Binder mutations against an NYN domain

A tyrosine sits just beyond the end of a β-strand in the target, an NYN domain-containing protein from Gammaproteobacteria. The starting design, a 70-residue minibinder, reaches this tyrosine, pairs with the strand and lays two helices against a neighboring target helix.

Target sequence: MKTAILIDGAYFIKRFRTLFPEHAADAKRAADLAFRCALLHLRERNKEKHINALYRIFFYDCPPLEKKMHNPISKKCIDFAKSNEAVFRHALHHELRRKRKMALRLGRIGPDVTWGFKPGITERLLKREITIEQLTEDNLIPNFRQKGVDMRIGLDITSIALKETLNKSYAWDKISAACHFR

Starting binder: MKKIKEFFEKALKELKNKKITLRQFLKKLQKFGKELEKNDEDFNLRLKIMIGGKDKFEEVEINFGKKKKS

Predicted complex (target, then binder):
């Protein structure tokens, strides 16, 4: 029996940073932990070699925001390609590509990138704890959508399932074409 | 074999069109895999999907086909 491990990378990173806030920017540690956690999910008590039973580990994520944008309050130009998050995500993806039997699957950032409030700011405004005149550039964050991740997971599951079932048939290529993903 | 292909195509279209969530898609596959085992269909695949839950990172396991026993 072959086992594939499919990881929602965006949620994994969020969980990693919650559990290890002191390592929130440590891309190598995050990649190593993702690999080790995947291997632990293969293990049952007293199993001898979990790597030999592993088909692949798929890590699903998106590239970071890399646009240049102007903050609507300060008017400052911010190059998100140089942001700490962009640096972290690129380093993370680099480390993941180096792991044996690990595949990185990337979605995309949606075209509608806007400015929004950081978490909690809307509530504070509605409670009148702050006013609009008290808002600063630090109260804002880019809003964007990560697209294509759920469908890539679905397509990969289907491709793996049909390949194992049909044993080198064309079926998985036809499934991908029928769903308009190439 | 045709039934299996049709199942996946339908489920993928529902996921693409946002008629179901990823979690709902995985549940459908889980149920389908159990029905195939019940009908003695010969799949040999195991998937473990680690996705976000309400308060924790969850594992969804999907098995297709019979386990090979020595």
């Amino acid at each position: 029996m072959k086992t594939a491990i499919l990881i929602d990378g965006a949620y994994f990173i969020k969980r990693f940073r919650t559990l290890f806030p002191e390592h929130a920017a440590d891309a190598k540690r995050a990649a190593d932990l993702a690999f080790r956690c995947a291997l632990l999910h293969l293990r049952e008590r007293n199993k001898e070699k979990h790597i030999n039973a592993l088909y692949r580990i798929f890590f699903y994520d998106c590239p970071p925001l890399e646009k240049k944008m102007h903050n609507p309050i300060s008017k400052k130009c911010i190059d998100f390609a140089k942001s700490n998050e962009a640096v972290f995500r690129h380093a993370l993806h680099h480390e993941l590509r180096r792991k044996r039997k690990m595949a990185l699957r990337l979605g995309r950032i949606g075209p509608d990138v806007t400015w929004g409030f950081k978490p909690g700011i809307t509530e504070r405004l509605l409670k009148r704890e702050i006013t609009i005149e008290q808002l600063t550039e630090d109260n804002l964050i880019p809003n964007f959508r990560q697209k294509g991740v759920d469908m890539r997971i679905g397509l990969d599951i289907t491709s793996i399932a049909l390949k194992e079932t049909l044993n080198k048939s064309y079926a998985w290529d036809k499934i991908s074409a029928a769903c308009h993903f190439r | 074999m045709k039934k299996i292909k049709e199942f996946f195509e339908k489920a993928l279209k529902e996921l693409k069109n946002k008629k179901i969530t990823l979690r709902q898609f995985l549940k459908k596959l889980q149920k389908f895999g159990k029905e195939l085992e019940k009908n003695d269909e010969d799949f040999n695949l195991r998937l473990k999907i680690m996705i976000g839950g309400k308060d924790k990172f969850e594992e969804v396991e999907i098995n297709f086909g019979k386990k090979k026993k020595s």

All structures and outcomes here come from computation, and no affinity has been measured. Each variant is made from the template, the best design so far, and compared with it. Mutations are always in the binder.

We begin with Met1Leu/Arg46His. Binder Met1 touches target Leu166, while Arg46, in the binder's first strand, rests against target Met1 and Thr3 and makes backbone hydrogen bonds with Lys2 and Ala4. Predicted affinity decreases, so the template stays. Leu1 moves to target Thr165, and His46 keeps only target Met1. Weaker strand pairing may be responsible, though the mutations are not separated.

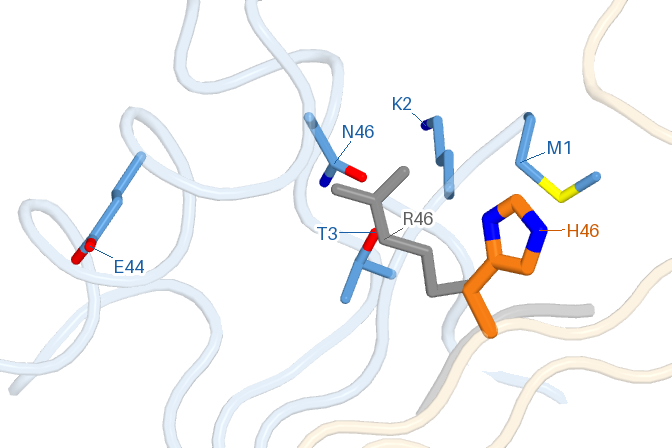
Arg46His near target Met1, Lys2 and Thr3, with the old side chain gray, the new one orange and target residues blue. These views use one predicted model apiece and draw its polar contacts as dashes; only those that persist from model to model count as bonds in the text.

Lys48Val/Ile49Val alters the middle of that strand. Lys48 touches target Thr3 and hydrogen-bonds to the backbones of Ala4, Leu6 and His41; Ile49 meets target Leu6 and Ile157. The pair is predicted to be helpful and becomes the template. Val48 preserves the strand pairing and leans on His41, while Val49 retains Leu6. Valine favors β-structure, so the strand may be steadier.

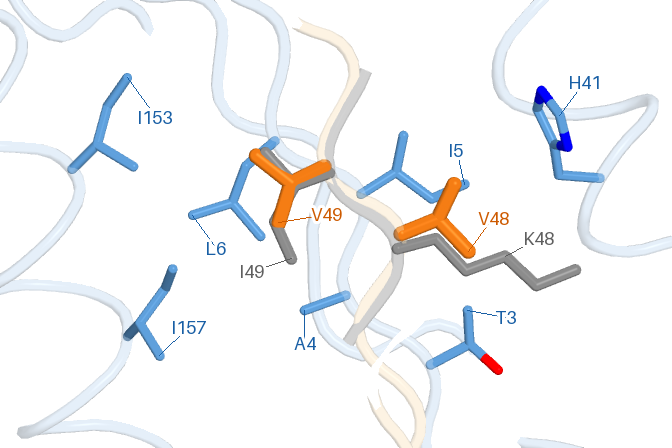
Lys48Val/Ile49Val with target Thr3 through Leu6, His41, Ile153 and Ile157.

Next comes Val49Pro/Lys68Arg. Val49 lies against target Leu6, and Lys68, in the binder's tail, only grazes target Glu48. This variant is predicted to be harmful and is dropped. The binder docks differently, with neither new residue holding a steady contact. Proline lacks a backbone NH and fits strands poorly, making it the likelier cause.

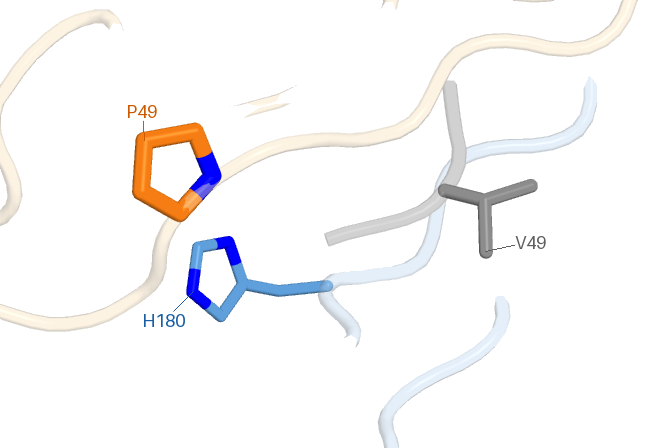
Val49Pro near target His180, with the old binder overlaid on the new pose.

Lys16Ser/Leu45Ile/Arg46Lys spans helix and strand. Lys16 touches target Met151 and Cys179 and hydrogen-bonds to the backbones of Cys179 and His180. Leu45 meets target Lys2, Ile160 and Ala161, while Arg46 pairs with the target strand and reaches His41 and Arg45. The template stands, since predicted affinity decreases. Ser16 keeps only Met151, Ile45 contacts Ile160 and Glu164, and Lys46 stays paired but loses His41 and Arg45. Shorter side chains at 16 and 46 plausibly forfeit useful hydrogen bonds.

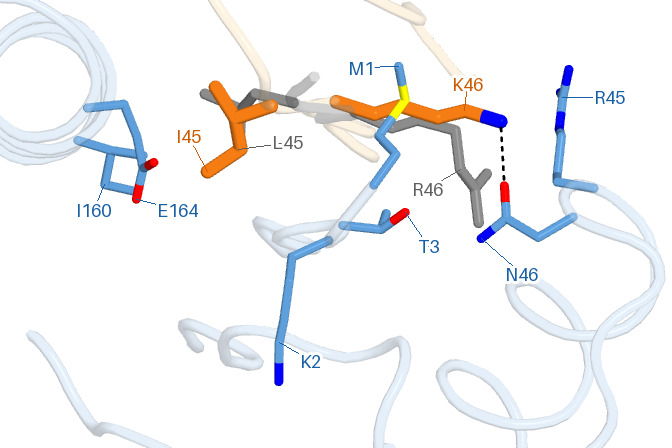
Arg46Lys and Leu45Ile with target Met1 through Thr3, Arg45, Asn46, Ile160 and Glu164.

Phe43Pro changes the loop before the first strand, where the phenylalanine covers target Glu164 and Thr165. Predicted affinity increases, and the proline is carried forward. Pro43 merely brushes target Met1, but binder Ile4 gains target Leu166 and binder Lys56 regains a backbone hydrogen bond to Tyr11. A stiffer loop may seat the rest of the binder better.

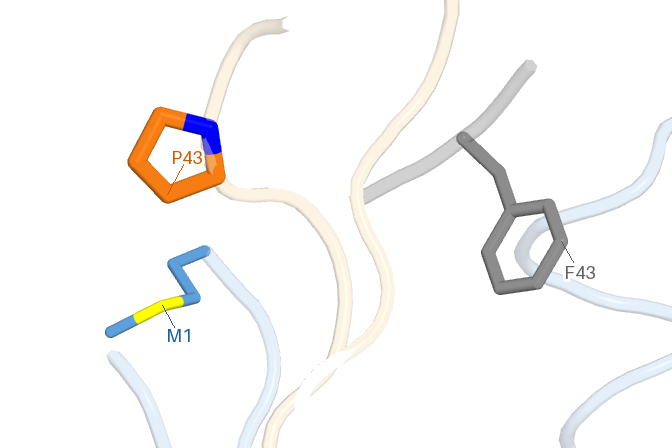
Phe43Pro beside target Met1, with the old binder superimposed on the new pose.

In the second helix, Leu22Asn replaces a side chain nestled against target Asp150 and Ile153. It is predicted to be very harmful and is discarded. Asn22 keeps Asp150 but loses Ile153, suggesting that a polar amide cannot replace leucine's greasy surface here.

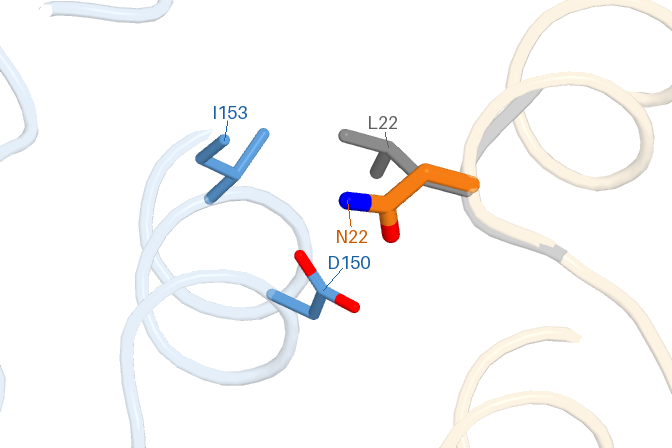
Leu22Asn with target Asp150 and Ile153.

Met1Leu/Arg46Ile/Glu59Tyr follows. Binder Met1 skims target Lys168, Arg46 pairs with the target strand and hydrogen-bonds to Thr3, and Glu59, in the second strand, hydrogen-bonds to target His41. Predicted affinity decreases sharply, leaving the template unchanged. The pose shifts and Leu1 meets target Thr165. Ile46 stays paired and Tyr59 still touches His41, but the hydrogen bonds to Thr3 and His41 vanish, which may explain the combined cost.

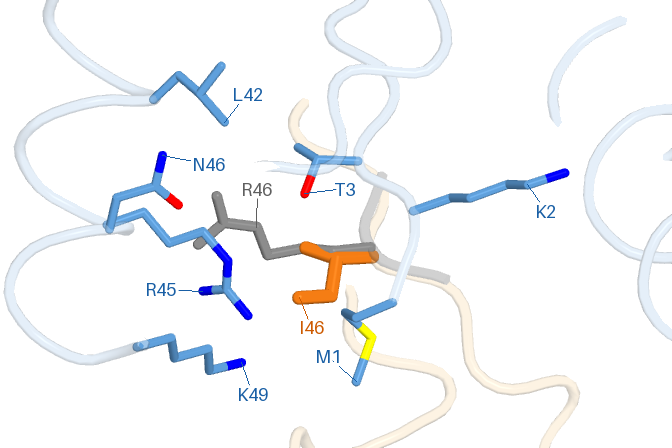
Arg46Ile among target Met1 through Thr3, Leu42, Arg45, Asn46 and Lys49.

Leu45Ile/Gly52Glu acts near both ends of the first strand. Leu45 contacts target Lys2, Ile160 and Ala161, whereas Gly52 hardly reaches target Asp8 and Tyr11. These mutations are predicted to be helpful, and both enter the template. Ile45 trades Ala161 for Tyr55 and Glu164, and binder Asn44 gains a hydrogen bond to Glu164. Glu52 settles against Tyr11, despite the like charge of nearby Asp8. Fuller packing is a plausible reason, and it hints that Leu45Ile was not the problem in its earlier combination.

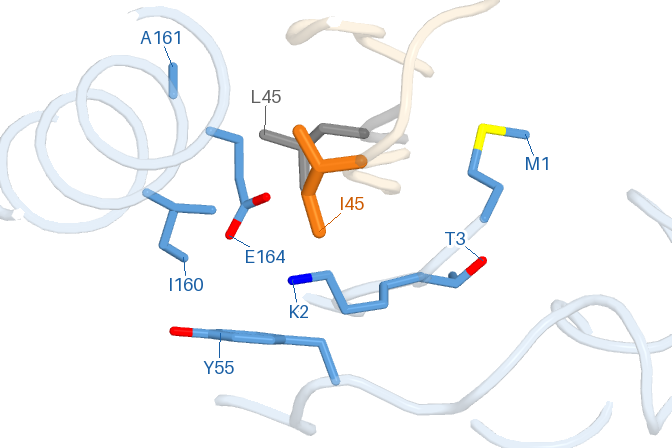
Leu45Ile with target Met1 through Thr3, Tyr55, Ile160, Ala161 and Glu164.

Asn44Tyr replaces the residue that now bonds to target Glu164 and pairs with the backbone of target Lys2. A large decrease in predicted affinity rules it out. Tyr44 makes neither bond and only grazes target Met1 and Lys2. The ring is probably too bulky for this end of the strand.

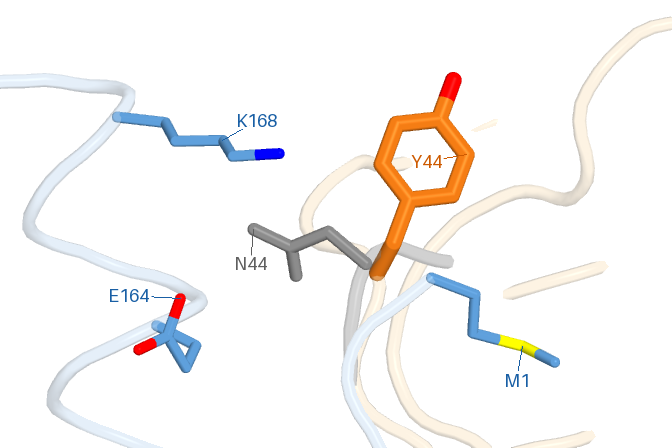
Asn44Tyr near target Met1, Glu164 and Lys168.

Ile51Gly removes a strand side chain that has only slight contact with target Asp8 and Tyr11. The mutation is predicted to be strongly harmful and is not kept. Gly51 has the same faint contacts, so these explain little. However, binder Gly53 loses its hydrogen bond to Tyr11 and binder Phe57 loses target Ile7, so the isoleucine may brace this part of the binder.

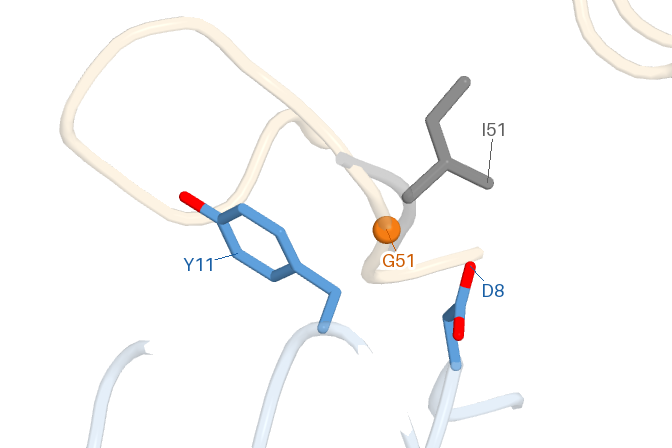
Ile51Gly with target Asp8 and Tyr11.

In the first helix, Phe8Leu replaces a ring lying across target Thr158, Ala161 and Leu162. It is predicted to be harmless but brings no clear gain, so Phe8 stays. Leu8 holds Thr158 and Leu162 while giving up Ala161. A somewhat smaller hydrophobic group apparently suffices.

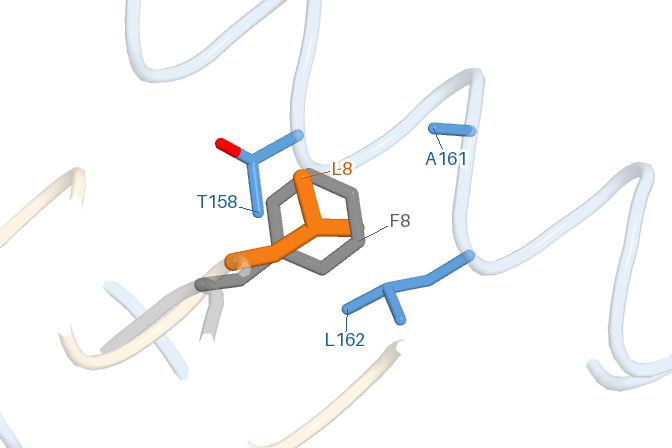
Phe8Leu against target Thr158, Ala161 and Leu162.

Consider Met1Ser/Ile4Val/Asn44Thr. Binder Met1 rests on target Leu166, Ile4 lightly brushes target Leu162, Thr165 and Leu166, and Asn44 bonds to target Lys2 and Glu164. With predicted affinity increasing, this becomes the template. Ser1 largely lets go of Leu166, Val4 sits against Thr165, and Thr44 preserves both bonds. Threonine's preference for strands may help, although no single mutation can be credited.

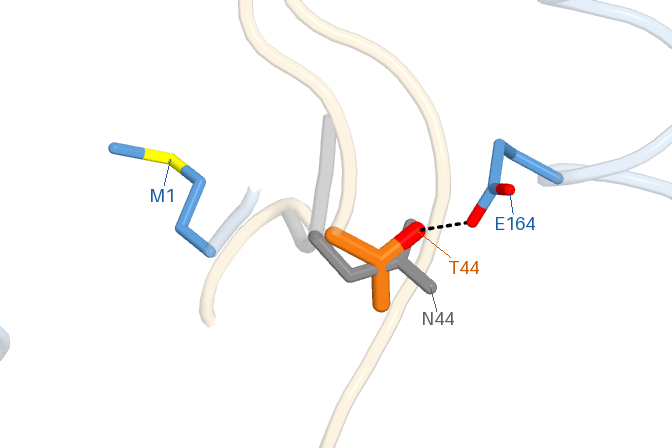
Asn44Thr with target Met1 and Glu164.

Leu47Asp/Glu59Val involves both strands. Leu47 contacts target Ile160, and Glu59 hydrogen-bonds to target His41. The combination is predicted to be severely harmful and is set aside. The binder adopts another pose, with Asp47 lacking steady contact and Val59 touching His41 without the bond. Placing a charge against a hydrophobic surface is probably costly, and the lost bond may add to that.

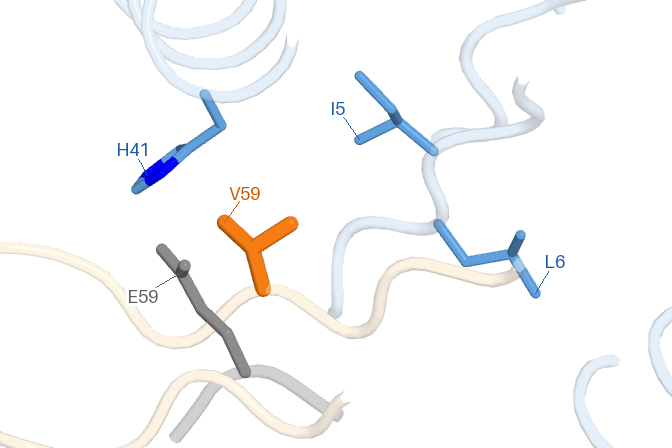
Glu59Val with target Ile5, Leu6 and His41.

In Val4Leu/Lys5Leu/Met50Leu, Val4 starts against target Thr165, Lys5 has no stable partner, and Met50 touches target Ile7 while pairing with Leu6 and Asp8. Predicted affinity is essentially unchanged, and the template is retained. Leu4 adds target Leu162 and Leu166, Leu5 reaches Leu162 and Ala171, and Leu50 adds Ile5 and His41. The contacts do not explain why this extra hydrophobic coverage brings no gain.

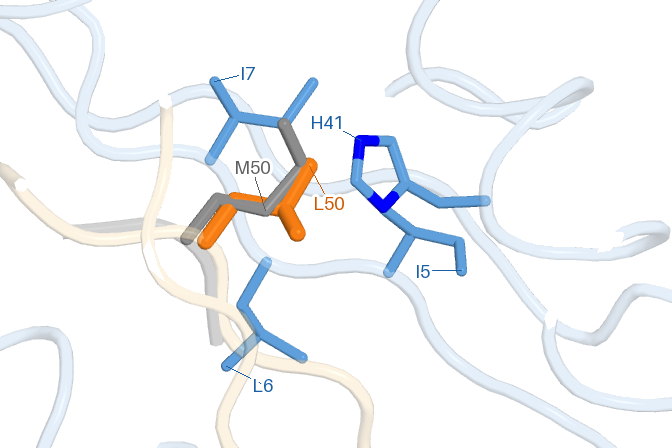
Met50Leu with target Ile5, Leu6, Ile7 and His41.

Ile51Ala revisits the isoleucine that skims target Asp8 and Tyr11. Predicted affinity decreases steeply, so Ile51 remains. Ala51 skims the same residues, while binder Asp55 loses its backbone hydrogen bond to target Arg15. Since alanine fares as glycine did, the missing bulk probably matters more than backbone flexibility.

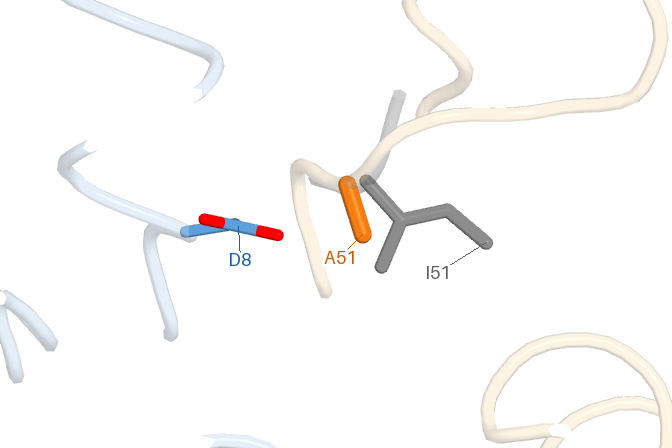
Ile51Ala beside target Asp8.

The best design overall carries Met1Ser/Ile4Val/Phe43Pro/Asn44Thr/Leu45Ile/Lys48Val/Ile49Val/Gly52Glu. Its interface is modelled with confidence, and its predicted affinity is far above that of the start.

Final binder: SKKVKEFFEKALKELKNKKITLRQFLKKLQKFGKELEKNDEDPTIRLVVMIEGKDKFEEVEINFGKKKKS

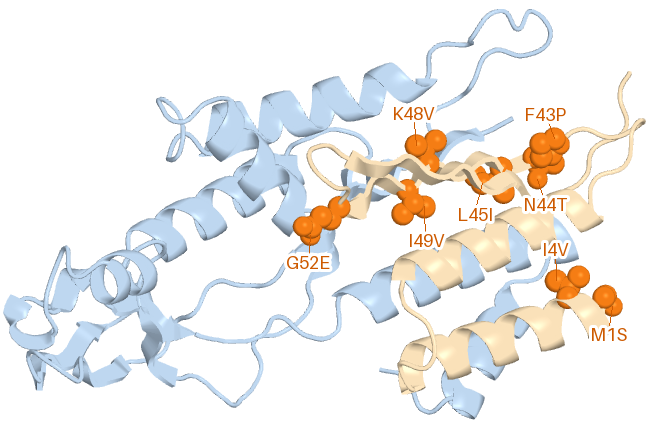
The final complex, with the target pale blue, the binder pale orange and side chains that differ from the start as orange spheres.

Against this target, the predictions favor a binder strand whose positions 44, 46, 48 and 50 pair with the backbone from target Lys2 to Asp8. They favor a compact polar residue at 44 for target Glu164, preceded by proline, and β-branched residues at 45, 48 and 49. Hydrophobic side chains at binder 8, 12, 22, 45 and 47 cover the target helix from Ile153 to Leu162, with leucine or phenylalanine acceptable at 8. Binder Glu52, Lys56 and Phe57 gather around target Tyr11, apparently supported by a bulky residue at 51. Binder Lys16, Arg46 and Glu59 supply hydrogen bonds that seem worth keeping, though each was changed only in combination.

The predictions argue most directly against asparagine at 22, tyrosine at 44 and small residues at 51. With less certainty, they also disfavor aspartate at 47 and proline within the paired strand.